The binder covers a surface of the target, a bacterial TfoX N-terminal domain-containing protein, where strands and loops present methionine and aromatic side chains among several lysines.

Target sequence: MGTKGDKLTPVSQAAAEQLVSRLAKVEGISAKKMFGGHGIFHQGKMFGIVDSKGNVYFKVNDSSYKKYAEQDSHKHGKMPYYSVPVKVLENEVTLLEWAWESIEISKL

The starting design is a 68-residue minibinder: QSPFASLKPQDIAFFKDIKYLVEGSKGSPKEFEKAKKEIFEIVREYGKRVGQEKPLLLLAKELIKKLQ

Structure prediction before any mutation:
Amino acid sequence: MGTKGDKLTPVSQAAAEQLVSRLAKVEGISAKKMFGGHGIFHQGKMFGIVDSKGNVYFKVNDSSYKKYAEQDSHKHGKMPYYSVPVKVLENEVTLLEWAWESIEISKL
Amino acid sequence: QSPFASLKPQDIAFFKDIKYLVEGSKGSPKEFEKAKKEIFEIVREYGKRVGQEKPLLLLAKELIKKLQ
């Protein structure tokens, strides 16, 4: 049995796995370990980030970032990604809606 | 002709996301050394999928050279 090589940032890995599971109704969601965290992809296009501390970010554009900012979300560095509000993460329907919006943005 | 002429907007957007993640790791020398290796694996995998491996790998090489 091979148990070596599965060393990951445990918090980031757990958060990424949970997010993918919660979005499973959308076909083609995957996570890829990168840069101490995870990129979250739909059909090969990155639309989310889970950082090394387990924080979840979704991709935004000029029209969508405002609802994130209204909830005191934080921008991920200089990237067009904002932290997902707690109230969104707490609601499965809202989470799917906001994720789908970011998926559409990632394809423009 | 430019080696980057075949890149499409979505490929450039993907690379910019990766670029910022790598630049964000510069605050930790250990994480930055790992990021320098990871970028080539990530860019190669994406590039093969979209048919842009060579130009994207060139961008990754230039980025790493610039950041050192």
């Amino acid at each position: 049995m091979g148990t070596k090589g599965d060393k990951l940032t445990p918090v980031s890995q757990a958060a990424a796995e949970q997010l993918v599971s919660r979005l499973a109704k959308v076909e083609g969601i995957s996570a890829k370990k990168m840069f101490g965290g995870h990129g979250i992809f739909h059909q090969g296009k990155m639309f989310g980030i889970v950082d090394s501390k387990g924080n979840v970010y979704f991709k935004v554009n000029d029209s969508s970032y405002k609802k994130y900012a209204e909830q005191d979300s934080h921008k991920h560095g200089k990237m067009p990604y904002y932290s997902v509000p707690v109230k969104v993460l707490e609601n499965e329907v809202t989470l799917l809606e906001w994720a789908w919006e970011s998926i559409e943005i990632s394809k423009l | 002709q430019s080696p980057f002429a075949s890149l499409k907007p979505q490929d450039i957007a993907f690379f910019k996301d990766i670029k910022y993640l790598v630049e964000g790791s510069k605050g930790s020398p250990k994480e930055f050394e790992k990021a320098k290796k990871e970028i080539f694996e990530i860019v190669r995998e994406y590039g093969k999928r979209v048919g842009q491996e060579k130009p994207l790998l060139l961008l990754a090489k230039e980025l790493i050279k610039k950041l050192q």

Binder helices 1 and 2 meet around F35, in a target loop. Helix 1 also reaches target M46, K59, K78, M79 and Y81, while helix 2 runs past K32, M34 and G44. All structures are computed, and each effect comes from comparing predicted interfaces rather than from measurement. Every design is compared with the parent sequence, the best one up to that point.

## Design 1: E38K

E38K, in helix 2, is strongly disfavored by the calculation. Binder E38 lies against target M34 and F35 and hydrogen-bonds to the F35 backbone, whereas the variant has no reliably predicted binding mode. Lysine cannot accept that bond, which may explain the loss.

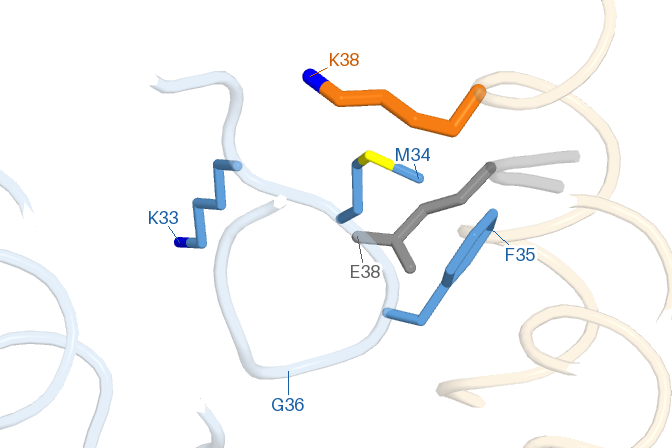
E38K beside target M34 and F35, with the old side chain gray, the new one orange and target residues blue. The close-ups each come from a single predicted structure, whose polar contacts are dashed; the text goes by what most predictions agree on, which may be fewer bonds.

## Design 2: D17Y

With D17Y in helix 1, predicted binding is greatly reduced. Binder D17 rests against target M46, M79 and Y81, forming a salt bridge with K59 and a hydrogen bond with Y81. The variant cannot be placed with confidence, plausibly because tyrosine is uncharged and too bulky for this site.

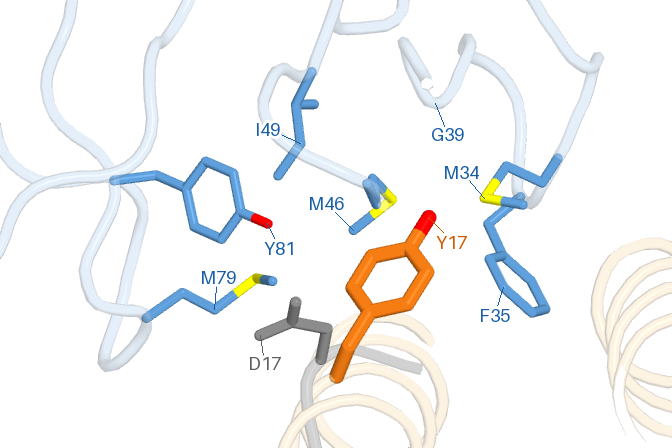
D17Y overlaid on the parent pose, near target M46, M79 and Y81.

## Design 3: D17P

D17P also sharply reduces predicted binding, and the modelled complex becomes uncertain. Proline has no carboxylate to offer target K59 or Y81, and it may distort helix 1 as well.

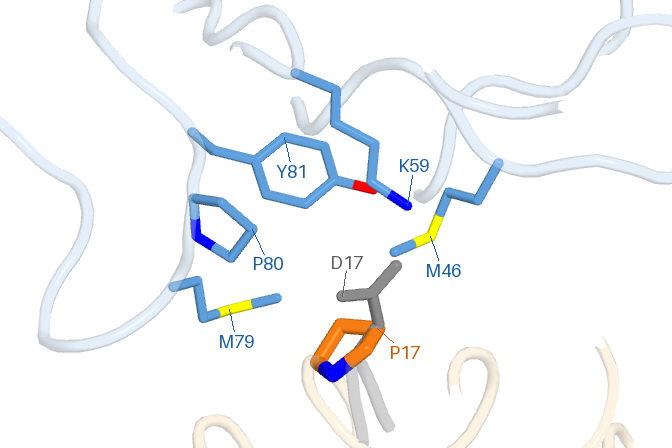
D17P overlaid on the parent pose, near target K59, M79 and Y81.

## Design 4: Q10E

The calculation favors Q10E, in helix 1. Binder Q10 only grazes target K45, and E10 makes similarly light contact with K45, S106 and L108. The clearer gains are nearby: binder D11 forms a salt bridge with target K45, and binder F14 settles against target F41 and M46. Added negative charge may help seat this end of the helix against a lysine-bearing edge. Q10E is carried forward.

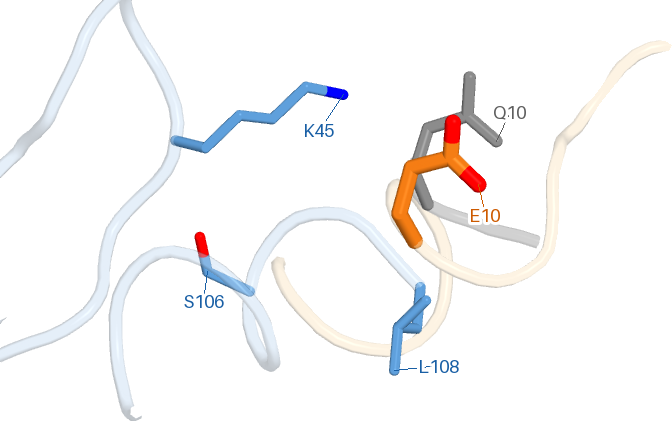
Q10E with target K45, S106 and L108.

## Design 5: Y46D

Predicted binding is much reduced by Y46D, in helix 2. Binder Y46 only brushes target G44 and K45, yet no dependable complex is predicted with aspartate. Those light contacts do not explain so large an effect.

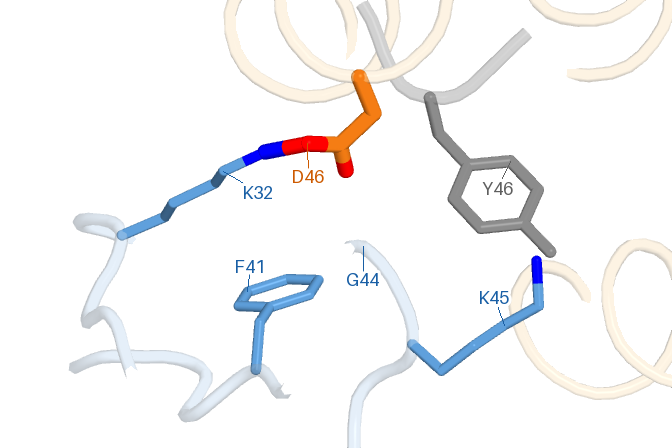
Y46D with target K32, F41, G44 and K45.

## Design 6: D17G

D17G is heavily disfavored by the calculation, and the binder's placement becomes unclear. Glycine removes the side chain that contacts target M46 and M79 and hydrogen-bonds to Y81. Its flexibility may also weaken helix 1.

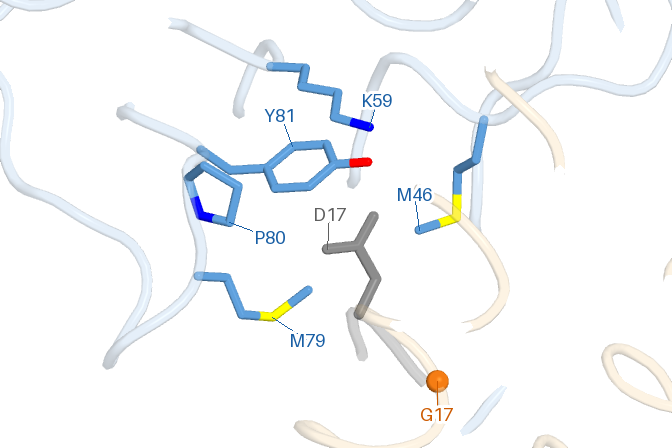
D17G overlaid on the parent pose, near target M46, M79 and Y81.

## Design 7: E10D and D17E

Together, E10D and D17E greatly reduce predicted binding, leaving no credible arrangement of the chains. Both keep their charge, but the side chain near target K45 shortens and the one bonded to target Y81 lengthens. Geometry therefore seems to matter, although this design cannot separate the substitutions.

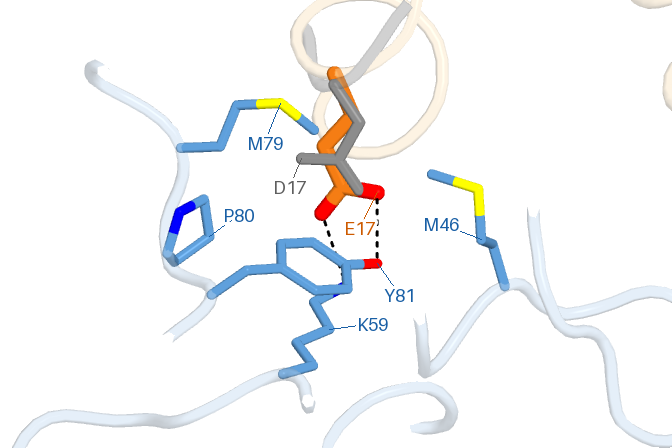
D17E with target M46, K59, M79 and Y81.

## Design 8: V22I

The calculation strongly disfavors V22I, in helix 1. Binder V22 sits against target F35, and with isoleucine the complex is no longer confidently modelled. The fit around the ring may be too close for an extra methyl group.

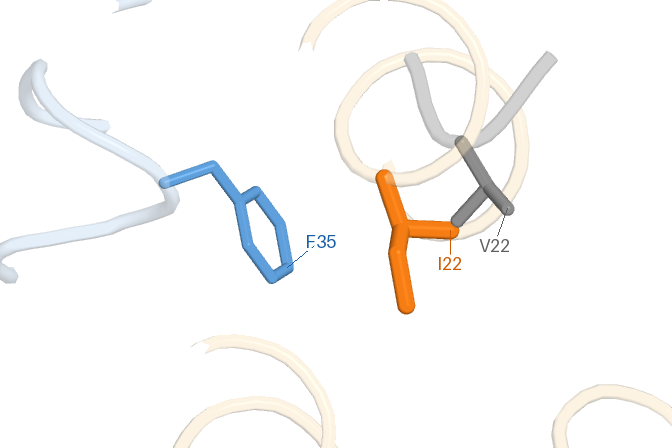
V22I beside target F35.

## Design 9: L21R and R49E

Combining L21R in helix 1 with R49E in helix 2 leaves predicted binding far lower. In the parent sequence, L21 contacts target F35 and M79, and R49 lies against target G44; the variant has no well-defined position. A charge among nonpolar groups, a charge reversal beside G44, or both could be responsible.

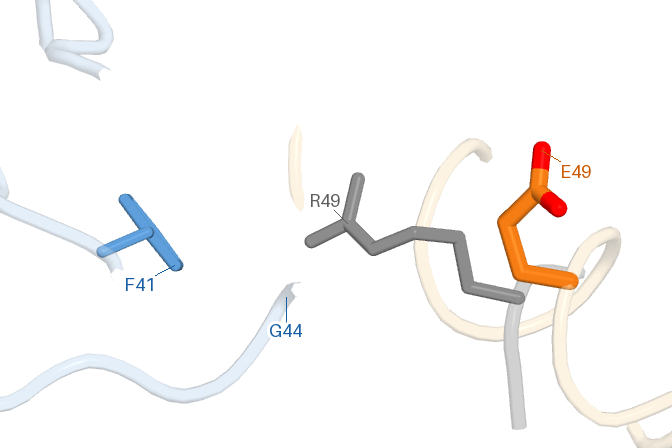
R49E overlaid on the parent pose, near target F41 and G44.

## Design 10: A13Q

A13Q, in helix 1, causes a large reduction in predicted binding. Binder A13 skims target K59, and glutamine adds only a marginal contact with P80. Binder E10 and Y46 gain packing with target L108 and K45, respectively, but binder D17 loses its contact with target M46. The larger side chain may shift the helix at the expense of the D17 site.

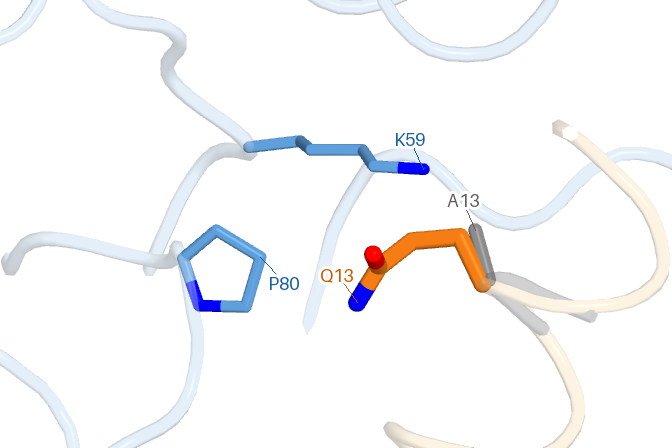
A13Q with target K59 and P80.

## Design 11: Y46H

Y46H is strongly disfavored by the calculation. Histidine loses the tyrosine's light contacts with target G44 and K45. On helix 1, binder D11 also loses its salt bridge to K45, and binder F14 separates from target F41 and M46. This suggests that tyrosine supports the neighboring interface, a role that would also fit the Y46D result.

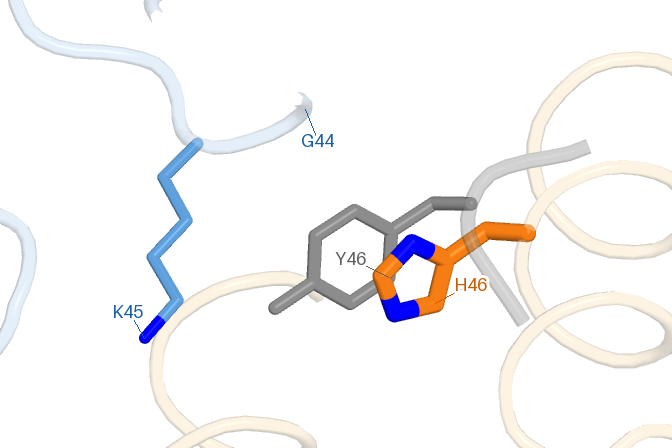
Y46H with target G44 and K45.

## Design 12: I39K

Predicted binding drops steeply with I39K, in helix 2. Binder I39 contacts target F35, while the lysine variant yields no trustworthy complex. A charged group is probably poorly tolerated in the nonpolar surroundings of that ring.

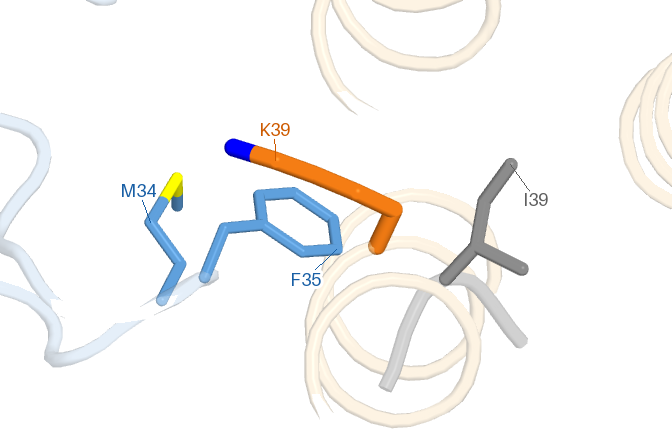
I39K overlaid on the parent pose, near target M34 and F35.

## Design 13: V50Y

The calculation disfavors V50Y, in helix 2, by a wide margin. Binder V50 just reaches target K45, and with tyrosine the binding mode is unresolved. Crowding is possible, but the contacts give no clear reason.

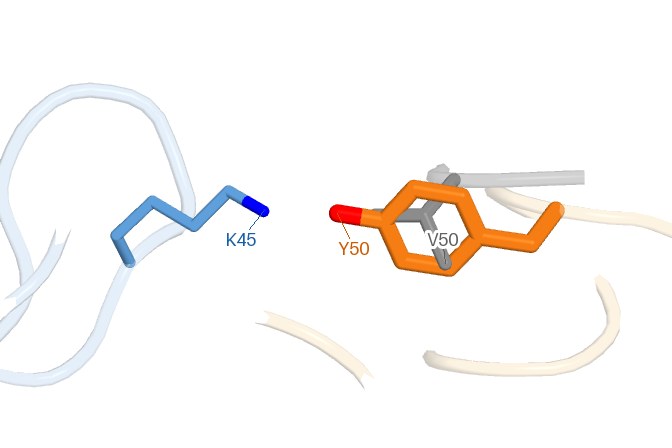
V50Y overlaid on the parent pose, near target K45.

## Design 14: G24E

With G24E in helix 1, predicted binding is improved. Binder G24 has no consistent contact with the target, whereas glutamate hydrogen-bonds to H76 in a target loop. The gain probably reflects this bond, perhaps aided by glutamate's greater tendency to form helix. G24E joins Q10E in the parent sequence.

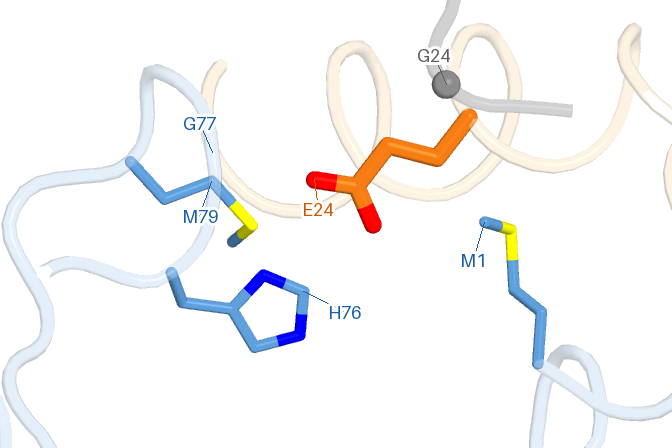
G24E with target M1, H76, G77 and M79.

## Design 15: D17Y

In the updated parent sequence, D17Y is again strongly disfavored by the calculation. The binder cannot be reliably positioned, so the added bond to target H76 apparently does not offset losing the aspartate's interactions with K59 and Y81.

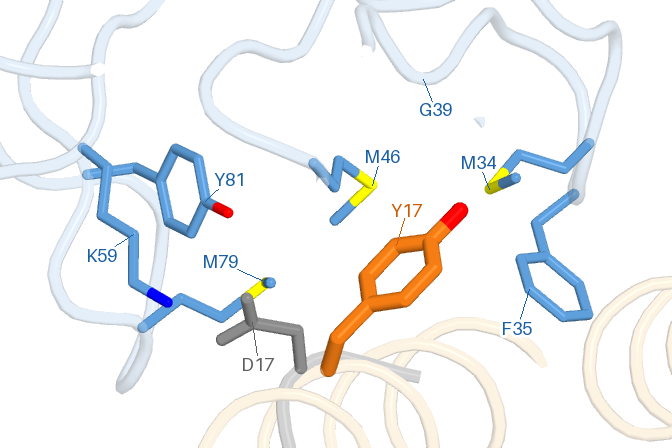
D17Y overlaid on the parent pose, near target M46, K59, M79 and Y81.

## Design 16: D17E

D17E alone greatly reduces predicted binding. Glutamate keeps the aspartate's contacts with target M46, M79 and Y81, including the hydrogen bond, as well as the salt bridge to K59. However, binder F14 comes away from target F41 and M46. The longer side chain may hold its partners only by displacing the preceding turn of helix 1.

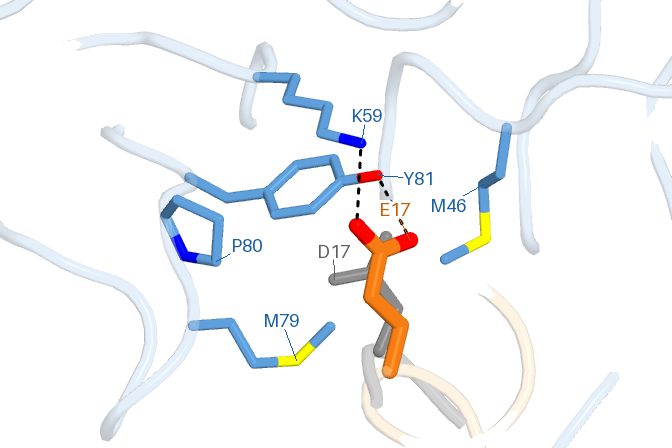
D17E with target M46, K59, M79 and Y81.

## Design 17: S25K and I39M

S25K in helix 1 and I39M in helix 2 are jointly favored by the calculation. Binder S25 has no persistent target contact, but lysine lies along target F35 and hydrogen-bonds to its backbone. Binder position 39 touches F35 only lightly, both in this parent sequence and as methionine. The contacts point toward K25, although neither substitution is tested alone. Both are retained.

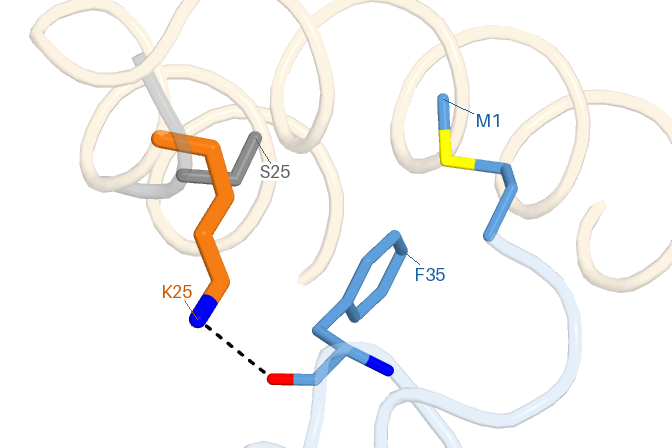
S25K with target M1 and F35.

## Final design and target preferences

Design 17 is the best overall. It carries Q10E, G24E, S25K and I39M, its interface is confidently modelled, and its predicted binding is greatly improved over the start.

Final sequence: QSPFASLKPEDIAFFKDIKYLVEEKKGSPKEFEKAKKEMFEIVREYGKRVGQEKPLLLLAKELIKKLQ

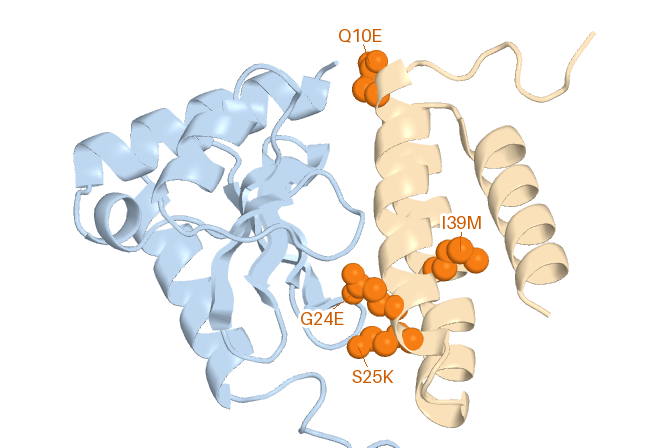
The final complex, with the target pale blue, the binder pale orange and side chains that differ from the start as orange spheres.

The predictions favor a close, largely nonpolar enclosure for target F35, built from binder I18, L21, V22, A35 and I42, with E38 and K25 hydrogen-bonding to the F35 backbone. They also favor aspartate at binder position 17, facing target K59 and Y81, over every replacement tried, even glutamate.

Beside these sites, the favored designs keep aromatic binder F14 against target F41 and M46, and binder Y46 next to target K45, to which it hydrogen-bonds in the final model. Acidic side chains suit the rim: binder D11 pairs with target K45, E45 with target K32 and E24 with target H76, while E10 appears to help indirectly. Binder R49 bonds to the backbone of target G44.

The predictions argue against added bulk at binder positions 13, 22 and 50, lysine at 38 or 39, aspartate or histidine at 46, and the combination of L21R with R49E. Even conservative substitutions and lightly contacting positions can carry a large predicted cost on this surface.